A tryptophan on a loop is the most distinctive residue of this site on the target, an HMA domain-containing protein. The site also includes an acidic loop and parts of several strands, and the binder is an antibody Fv. All structures and binding effects described here are computed, not measured.

Target sequence: MKTILVFKTSVWGESQVRQLRPLLNQLVNKDGCWNFDLEDCDNILRVETQAVQAPSIASLLHSNGFHCEELH

Starting design: VH: EVQLVQSGAEVKKPGESLKISCKGSGYDFTDDGIGWVRQMPGKGLEWMGIINPGSSIARYSPSFQGQVTISADKSITTAYLQWSSLKASDTAMYYCARVTYEGRYYFDYWGQGTLVTVSS VL: DIVMTQTPLSSPVTLGQPASISCRSSQSLVSSYGDNRLSWLQQRPGQPPRLLIYKASNRLSGVPDRFSGSGAGTDFTLKISRVEAEDVGVYYCMQTHKKPLTFGGGTKVEIK

Backbone model:
């Protein structure tokens, strides 16, 4: 069963999404999908996944210099 | 204390270029966004766009996309609003304001304004 | 774009009497956090705007308690319980839920 994980981020624009794309693809795409909603002022990352845990997503963004906070 | 200090008033002719500035102090300049707001004489407030000074990535209101350039130089904690060719309709007061990142996303500190007068 | 509609356009008020300003949005302003991304700004004559209320009802430190904000979703109100001379100016609502950020048209409060 896939779950939906939602995060507030500091990702601001398309160039930063492009920077993260290969990393997010590697982490998520075999079991799910992801997208950013940058029109939302919280710069939302949505991840649909069967196996990936929220701390793994947060750690990925943090290690690349971005804030990432899971929303419940 | 957080301060946003804008460059002084400008009197220009149509077709001239202009770059006005907004210098932030009293906080980590890269932690928060800087927005630009136009107020035409006797009119309300219009959001022009916002920049993340850490990344230098700007997002524009559709009404101002392609009309102005928003930029920042984090080494001198300064944001800029720039026109390549001014029009008389650009005559207005221009404010910069800080947008907090901390999940509150609101304009808590405002610059004093820069009056731009474009006369034919 | 989220359209912000403010009423009235002008609110002449006798000193010491209340004032009430309405702001309506074309879409919900409720964020993914569940808060309302609606701010109220005051612009006194000849001055830059000043933040009064954020998240619909939270008064910024240093703002007098005669100012109060209420509402949720698409319908918001700013109230001044007892208008003072220093409250003269134009009041704007502003949404910060979605880009582009948008303002209401403003309400001029003046002493009659």
């Amino acid at each position: 069963m896939k779950t939906i994980l939602v995060f507030k981020t500091s990702v601001w624009g398309e160039s930063q999404v492009r920077q993260l794309r290969p990393l997010l693809n590697q982490l998520v795409n075999k079991d799910g999908c992801w997208n950013f909603d940058l029109e939302d002022c919280d710069n939302i990352l949505r991840v649909e996944t069967q196996a990936v845990q929220a701390p793994s997503i947060a750690s990925l963004l943090h290690s690349n210099g971005f804030h990432c906070e899971e929303l419940h | 204390e957080v301060q946003l200090v804008q460059s002084g008033a400008e009197v220009k002719k149509p077709g001239e270029s202009l770059k006005i500035s907004c210098k932030g102090s009293g906080y980590d300049f890269t932690d928060d966004g800087i927005g630009w707001v136009r107020q035409m004489p006797g009119k309300g407030l219009e959001w022009m766009g916002i920049i993340n000074p850490g990344s230098s990535i700007a997002r524009y209101s559709p009404s101002f996309q392609g009309q102005v350039t928003i930029s920042a130089d984090k080494s001198i904690t300064t944001a800029y609003l720039q026109w390549s060719s001014l029009k008389a309709s650009d005559t207005a007061m221009y404010y910069c304001a800080r947008v907090t990142y901390e999940g509150r996303y609101y304009f808590d500190y405002w610059g004093q304004g820069t009056l731009v007068t474009v006369s034919s | 774009d989220i359209v912000m509609t403010q009423t009235p356009l002008s609110s002449p008020v006798t000193l010491g009497q209340p004032a009430s300003i309405s702001c309506r949005s074309s879409q919900s302003l409720v964020s993914s956090y569940g808060d309302n991304r609606l701010s109220w700004l005051q612009q006194r004559p000849g001055q830059p705007p000043r933040l009064l209320i954020y998240k619909a009802s939270n008064r910024l430190s240093g703002v007098p308690d005669r100012f109060s904000g209420s509402g949720a979703g698409t319908d918001f109100t700013l109230k001044i319980s007892r208008v003072e001379a220093e409250d003269v100016g134009v009041y704007y609502c502003m949404q910060t839920h979605k880009k582009p950020l948008t303002f209401g048209g403003g309400t001029k409060v003046e002493i009659k």

Binder residues are marked VH or VL, and unmarked residues are the target's. Numbering is sequential along each chain. Initially, CDR-H2 surrounds W12, CDR-L3 follows the acidic stretch from D37 to D42, and CDR-L1 reaches K8, D42, E69 and L71. Each variant is compared with the working design, the best so far, and its edits are kept only if it ranks higher.

## Variant 1

VL R37D, in CDR-L1, ranks lower. The arginine forms a salt bridge with D42, whereas the aspartate variant cannot be placed reliably. Its contacts are therefore unknown, though repulsion between the two acids is a plausible cause.

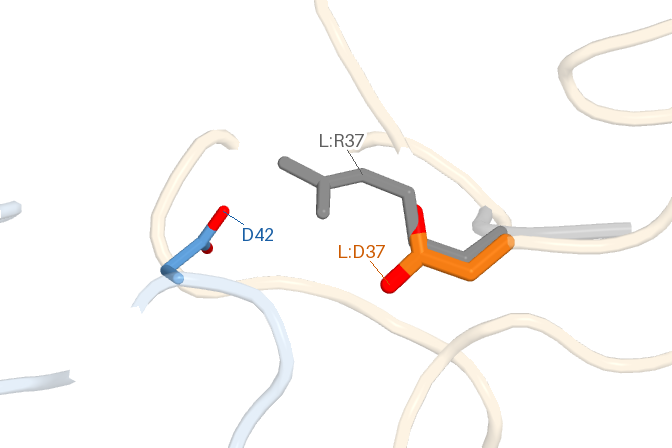
VL R37D beside target D42, with the old side chain gray, the new one orange and the target blue. The close-ups each come from a single predicted structure, whose polar contacts are dashed; only those that persist from model to model count as bonds in the text.

## Variant 2

VH S55T, in CDR-H2, is predicted to be harmless. Serine only grazes W12 and Q16, and threonine grazes just Q16, so the added methyl group appears to have little to act on.

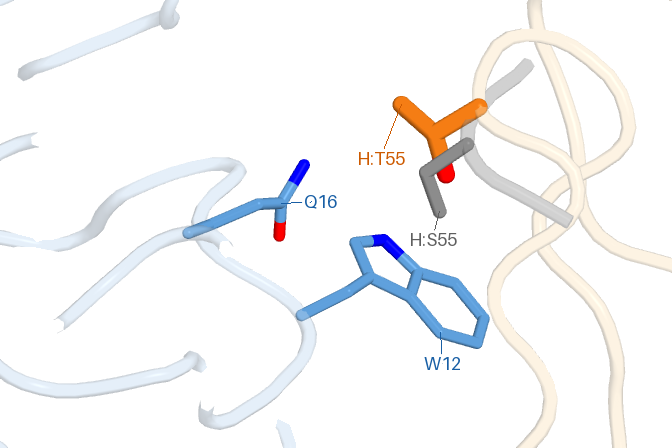
VH S55T with target W12 and Q16.

## Variant 3

VL Y33W, in CDR-L1, leaves the ranking about unchanged. Tryptophan still rests against K8, D42 and L71 but gives up tyrosine's packing and hydrogen bond with E69, suggesting that this contact is dispensable.

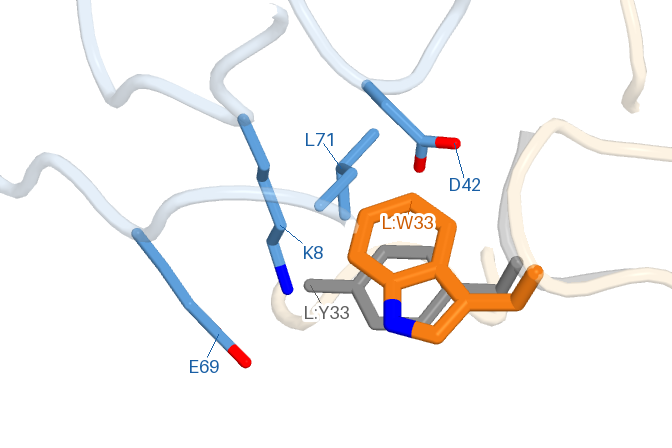
VL Y33W with target K8, D42, E69 and L71.

## Variant 4

VH D28T with VL H97K ranks higher and becomes the working design. In CDR-L3, the new lysine keeps the backbone hydrogen bond with C41 and adds a salt bridge to D40. Meanwhile, VL K98 loses its bridges to D37 and D40, and VL K99 its bond to N43. VH position 28, in CDR-H1, makes no lasting contact either way, so the lysine is the likelier contributor, though it is not tested alone.

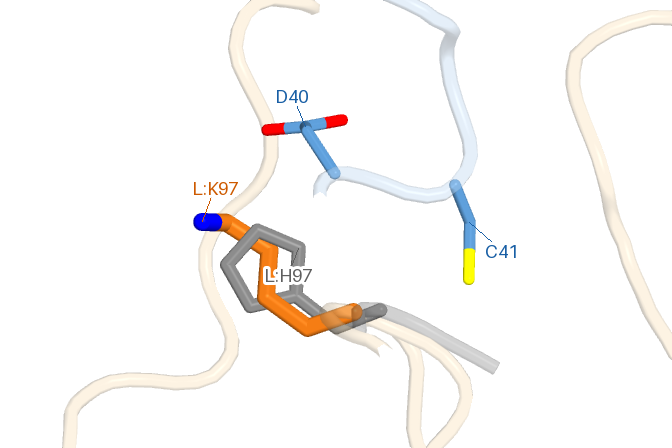
VL H97K with target D40 and C41.

## Variant 5

Together, VH G103T, VL K97L and VL K99Y are predicted to be harmful. Leucine cannot bridge to D40, tyrosine trades a hydrogen bond to the L38 backbone for packing on C41, and the CDR-H3 threonine makes no stable contact. VL K98 regains D37, but VH I57 loses its backbone hydrogen bond to W12. Any of these losses could contribute.

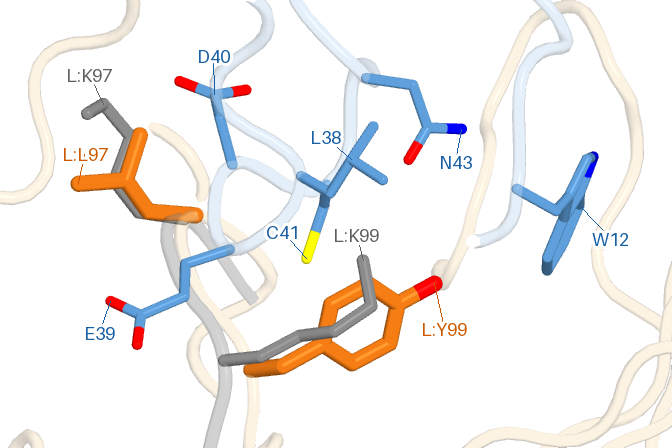
VL K99Y and VL K97L with target L38, E39, D40 and C41.

## Variant 6

VL K98R, in CDR-L3, is predicted to be helpful and is kept. Where lysine only lies against E39, arginine also forms salt bridges with D37 and E39. Its broad guanidinium group probably spans the two acids better than a single amine can.

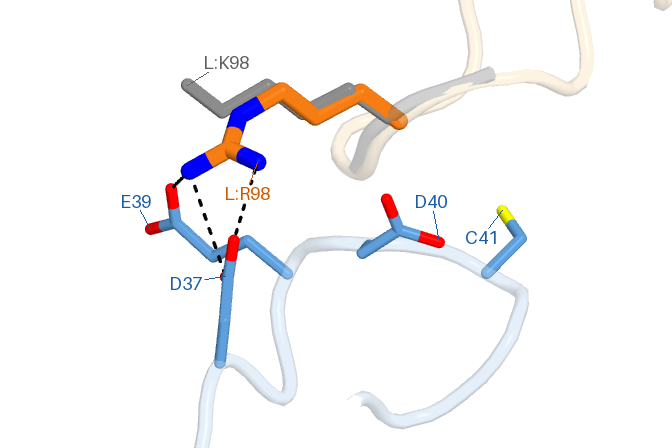
VL K98R with target D37, E39, D40 and C41.

## Variant 7

VL T96N with VL K99Y, both in CDR-L3, ranks about level. Asparagine, like threonine, only brushes C41. Tyrosine again exchanges the L38 bond for packing on C41, while VH Y105 loses its own packing there.

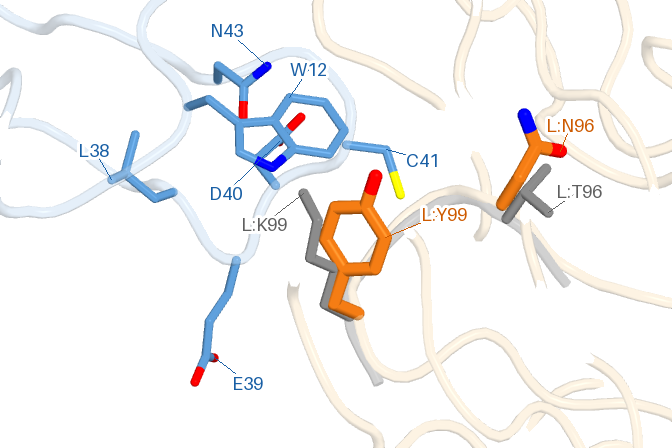
VL K99Y and VL T96N with target L38, E39 and C41.

## Variant 8

Alone, VL K99Y is predicted to be harmless. The backbone hydrogen bond with E39 survives, the L38 bond goes, and tyrosine replaces VH Y105 against C41. The gains and losses seem to cancel.

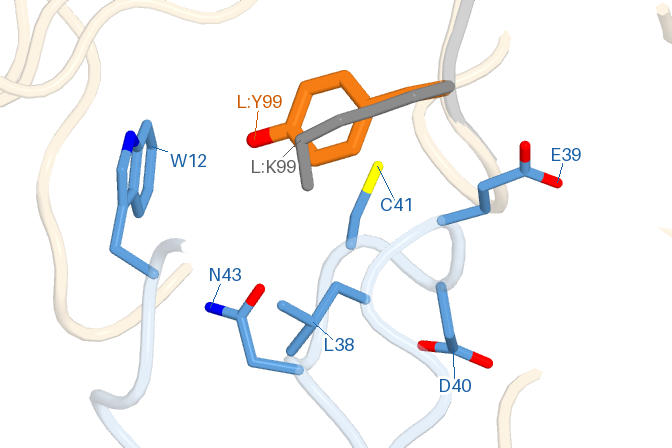
VL K99Y with target L38, E39 and C41.

## Variant 9

The combination of VH I57L, VH G103H and VL K97A ranks far lower. In CDR-H2, isoleucine contacts W12, G13 and Q16 and makes a backbone hydrogen bond to W12, but leucine retains only Q16. Alanine removes the D40 salt bridge, VL R98 loses its bridge to E39, and histidine merely skims K8. Both target loops lose contacts, so no single edit can be blamed.

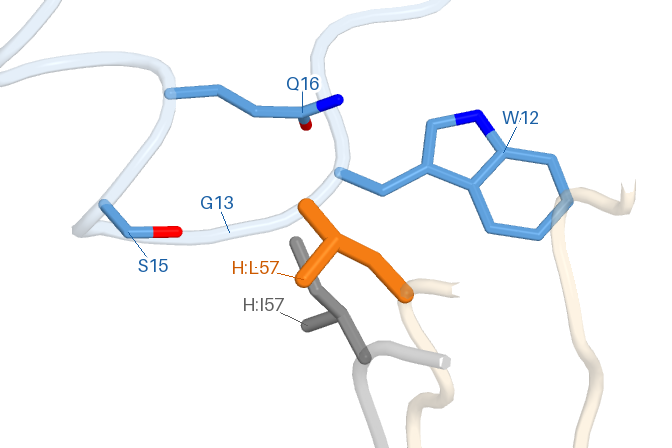
VH I57L with target W12, G13 and Q16.

## Variant 10

VL Y33N with VL R37Y ranks lower. The small asparagine loses tyrosine's contacts with K8, D42, E69 and L71, and VL Y37 offers D42 a neutral hydrogen bond in place of a salt bridge. Lost packing, lost charge or both may be responsible.

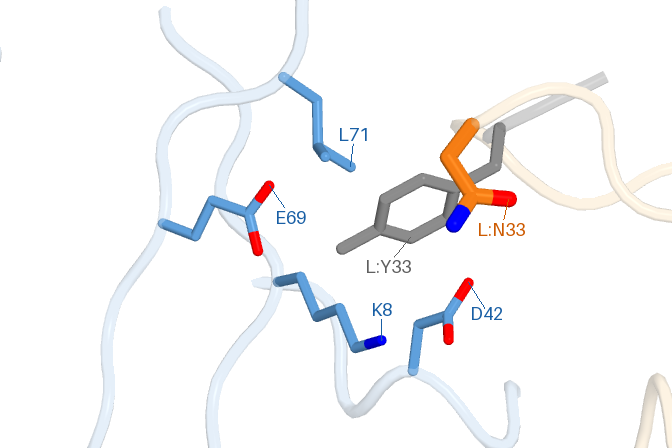
VL Y33N with target K8, D42, E69 and L71.

## Variant 11

VH I57V, VL T96L and VL K97M are jointly predicted to be very harmful. The shorter valine still touches W12 and Q16 but loses G13 and the backbone bond to W12. Uncharged methionine forfeits the D40 bridge, and leucine hardly reaches C41. As in variant 9, losses at VH 57 and VL 97 coincide and cannot be separated.

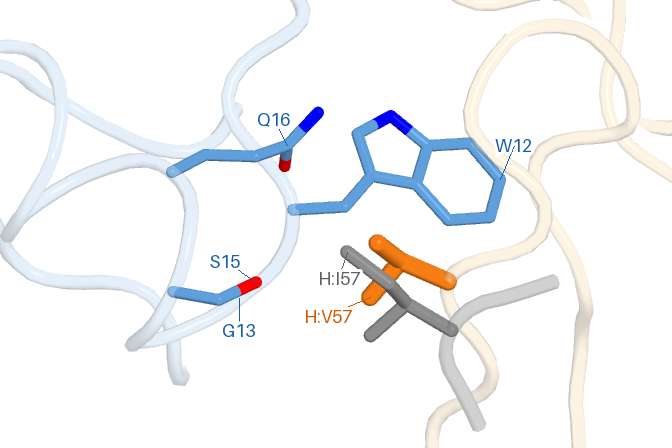
VH I57V with target W12, G13 and Q16.

## Variant 12

With VH E102Y, VL Y33E and VL K99Y, the variant ranks higher, and all three edits carry forward. In CDR-H3, a glutamate without stable contacts becomes a tyrosine that lies against H67 and makes a backbone hydrogen bond to K8. VL E33 keeps the L71 contact and forms a salt bridge with K8, despite the nearby acids D42 and E69. Since VL K99Y is neutral alone, the new contacts around K8 and H67 are the likelier explanation.

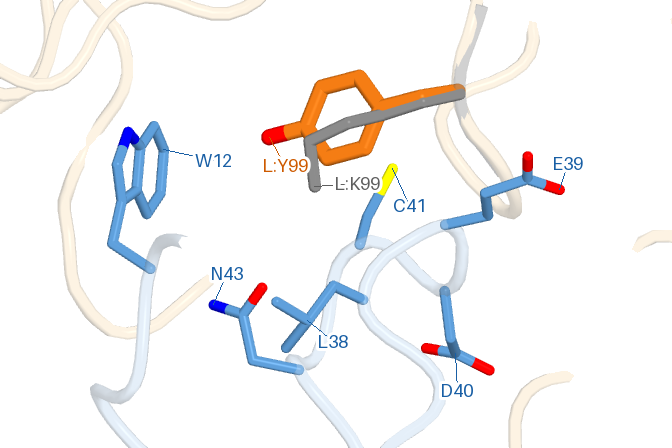
VL K99Y with target L38, E39 and C41.

## Variant 13

VH G33P, VL S32L and VL T96N are predicted to be helpful as a set and join the working design. Proline in CDR-H1 meets W12, where glycine has no steady contact. Leucine in CDR-L1 settles against I44, which serine only grazes, while asparagine stays marginal at C41. Added nonpolar packing probably accounts for the gain, though each edit's share is unknown.

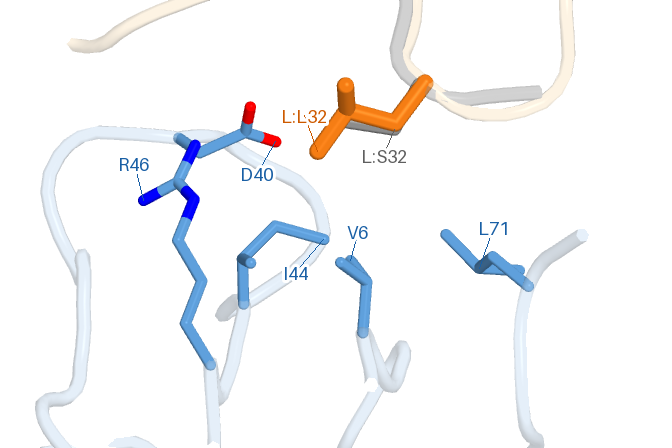
VL S32L with target D40, I44 and L71.

## Variant 14

Pairing VH Y106V with VL R98W is predicted to be harmful. Tryptophan lies against E39 and D40 but cannot replace arginine's salt bridges to D37 and E39. The CDR-H3 valine loses only a faint contact with C41, which makes the missing charge the more probable cause.

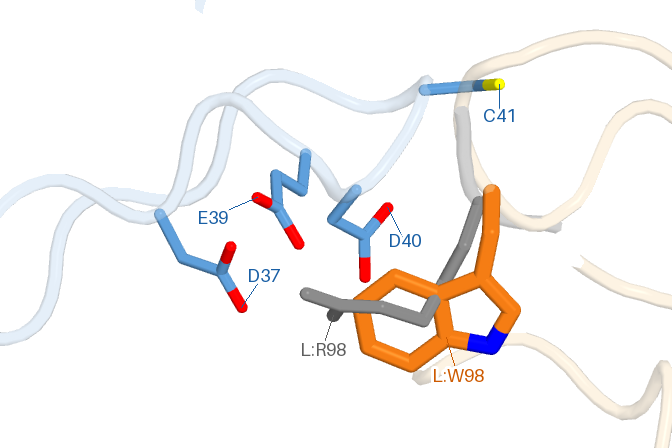
VL R98W with target D37, E39 and D40.

## Variant 15

VL N96V, VL K97F and VL R98N together rank far lower. Valine remains peripheral and phenylalanine preserves the backbone bond with C41, but asparagine loses the bridges to D37 and E39. Elsewhere, K8 loses its bridge with VL E33 and its packing with VH Y102. Stripping positive charge from CDR-L3 appears to suit the acidic loop poorly.

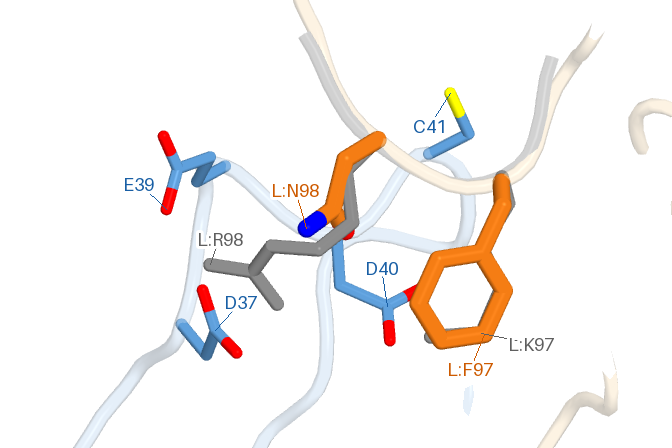
VL R98N and VL K97F with target D37, E39, D40 and C41.

## Variant 16

VH I57W with VL Y99T is predicted to be very harmful. The bulky tryptophan touches W12 and G13 but loses Q16 and the backbone bond to W12. Threonine adds a hydrogen bond to the E39 backbone while giving up packing on E39 and C41. VH Y102 also loses contacts with K8, hinting at a wider disturbance from one or both edits.

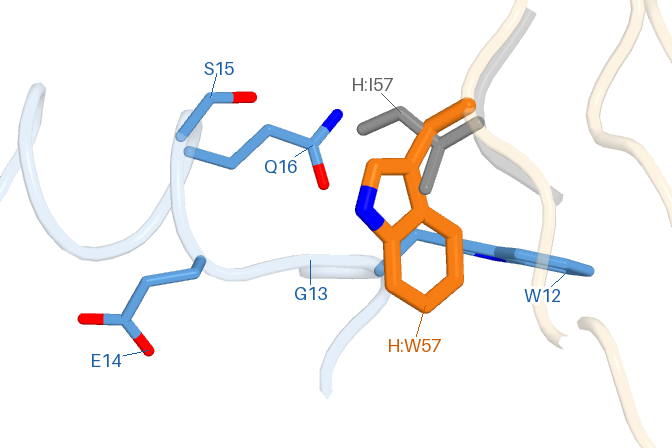
VH I57W with target W12, G13 and Q16.

## Variant 17

VH Y102W with VL R37K ranks about the same and is not kept. Tryptophan retains the backbone bond to K8 and packing on K8, T9 and H67, and extends to S10 and C68. It trades tyrosine's other hydrogen bonds for one to E69. Lysine preserves the D42 salt bridge, so both replacements seem to do their predecessors' work.

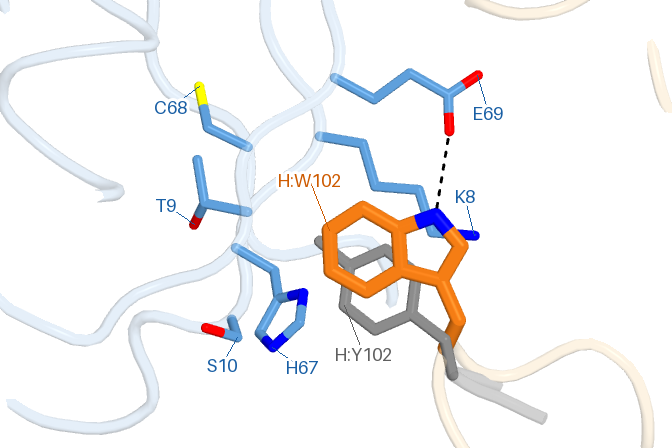
VH Y102W with target K8, T9, S10, H67, C68 and E69.

## The final design

Variant 13 is the best overall and ranks far higher than the start, with a confidently predicted interface. It carries D28T, G33P and E102Y in VH, and S32L, Y33E, T96N, H97K, K98R and K99Y in VL.

Final sequence: VH: EVQLVQSGAEVKKPGESLKISCKGSGYTFTDDPIGWVRQMPGKGLEWMGIINPGSSIARYSPSFQGQVTISADKSITTAYLQWSSLKASDTAMYYCARVTYYGRYYFDYWGQGTLVTVSS VL: DIVMTQTPLSSPVTLGQPASISCRSSQSLVSLEGDNRLSWLQQRPGQPPRLLIYKASNRLSGVPDRFSGSGAGTDFTLKISRVEAEDVGVYYCMQNKRYPLTFGGGTKVEIK

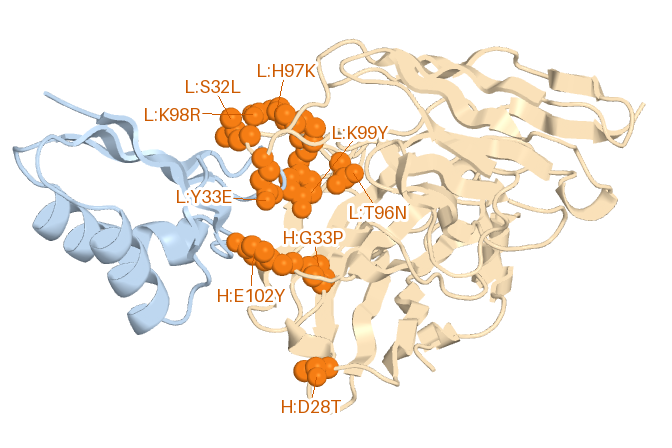
The final complex, with the target pale blue, the binder pale orange and side chains that differ from the start as orange spheres.

## What the target wants

The predictions favor close packing around W12 by VH P33, I50, N52, I57 and R59. Along the acidic stretch they favor positive charge: arginine at VL 98 for D37 and E39, and arginine or lysine at VL 37 for D42. Lysine also appears preferable at VL 97, although its D40 bridge is absent from the final model. The backbones of VL 97 and VL 99 bond with C41 and E39, and VL 99 accepts lysine or tyrosine.

Near the strands, the favored combination is an aromatic residue at VH 102 against K8 and H67, leucine at VL 32 against I44, and glutamate or an aromatic ring at VL 33 beside K8.

The predictions argue against removing positive charge from VL 37, 97 or 98, and against replacing VH I57 even with leucine or valine. Except at VL 37, these cautions rest on variants with several edits at once.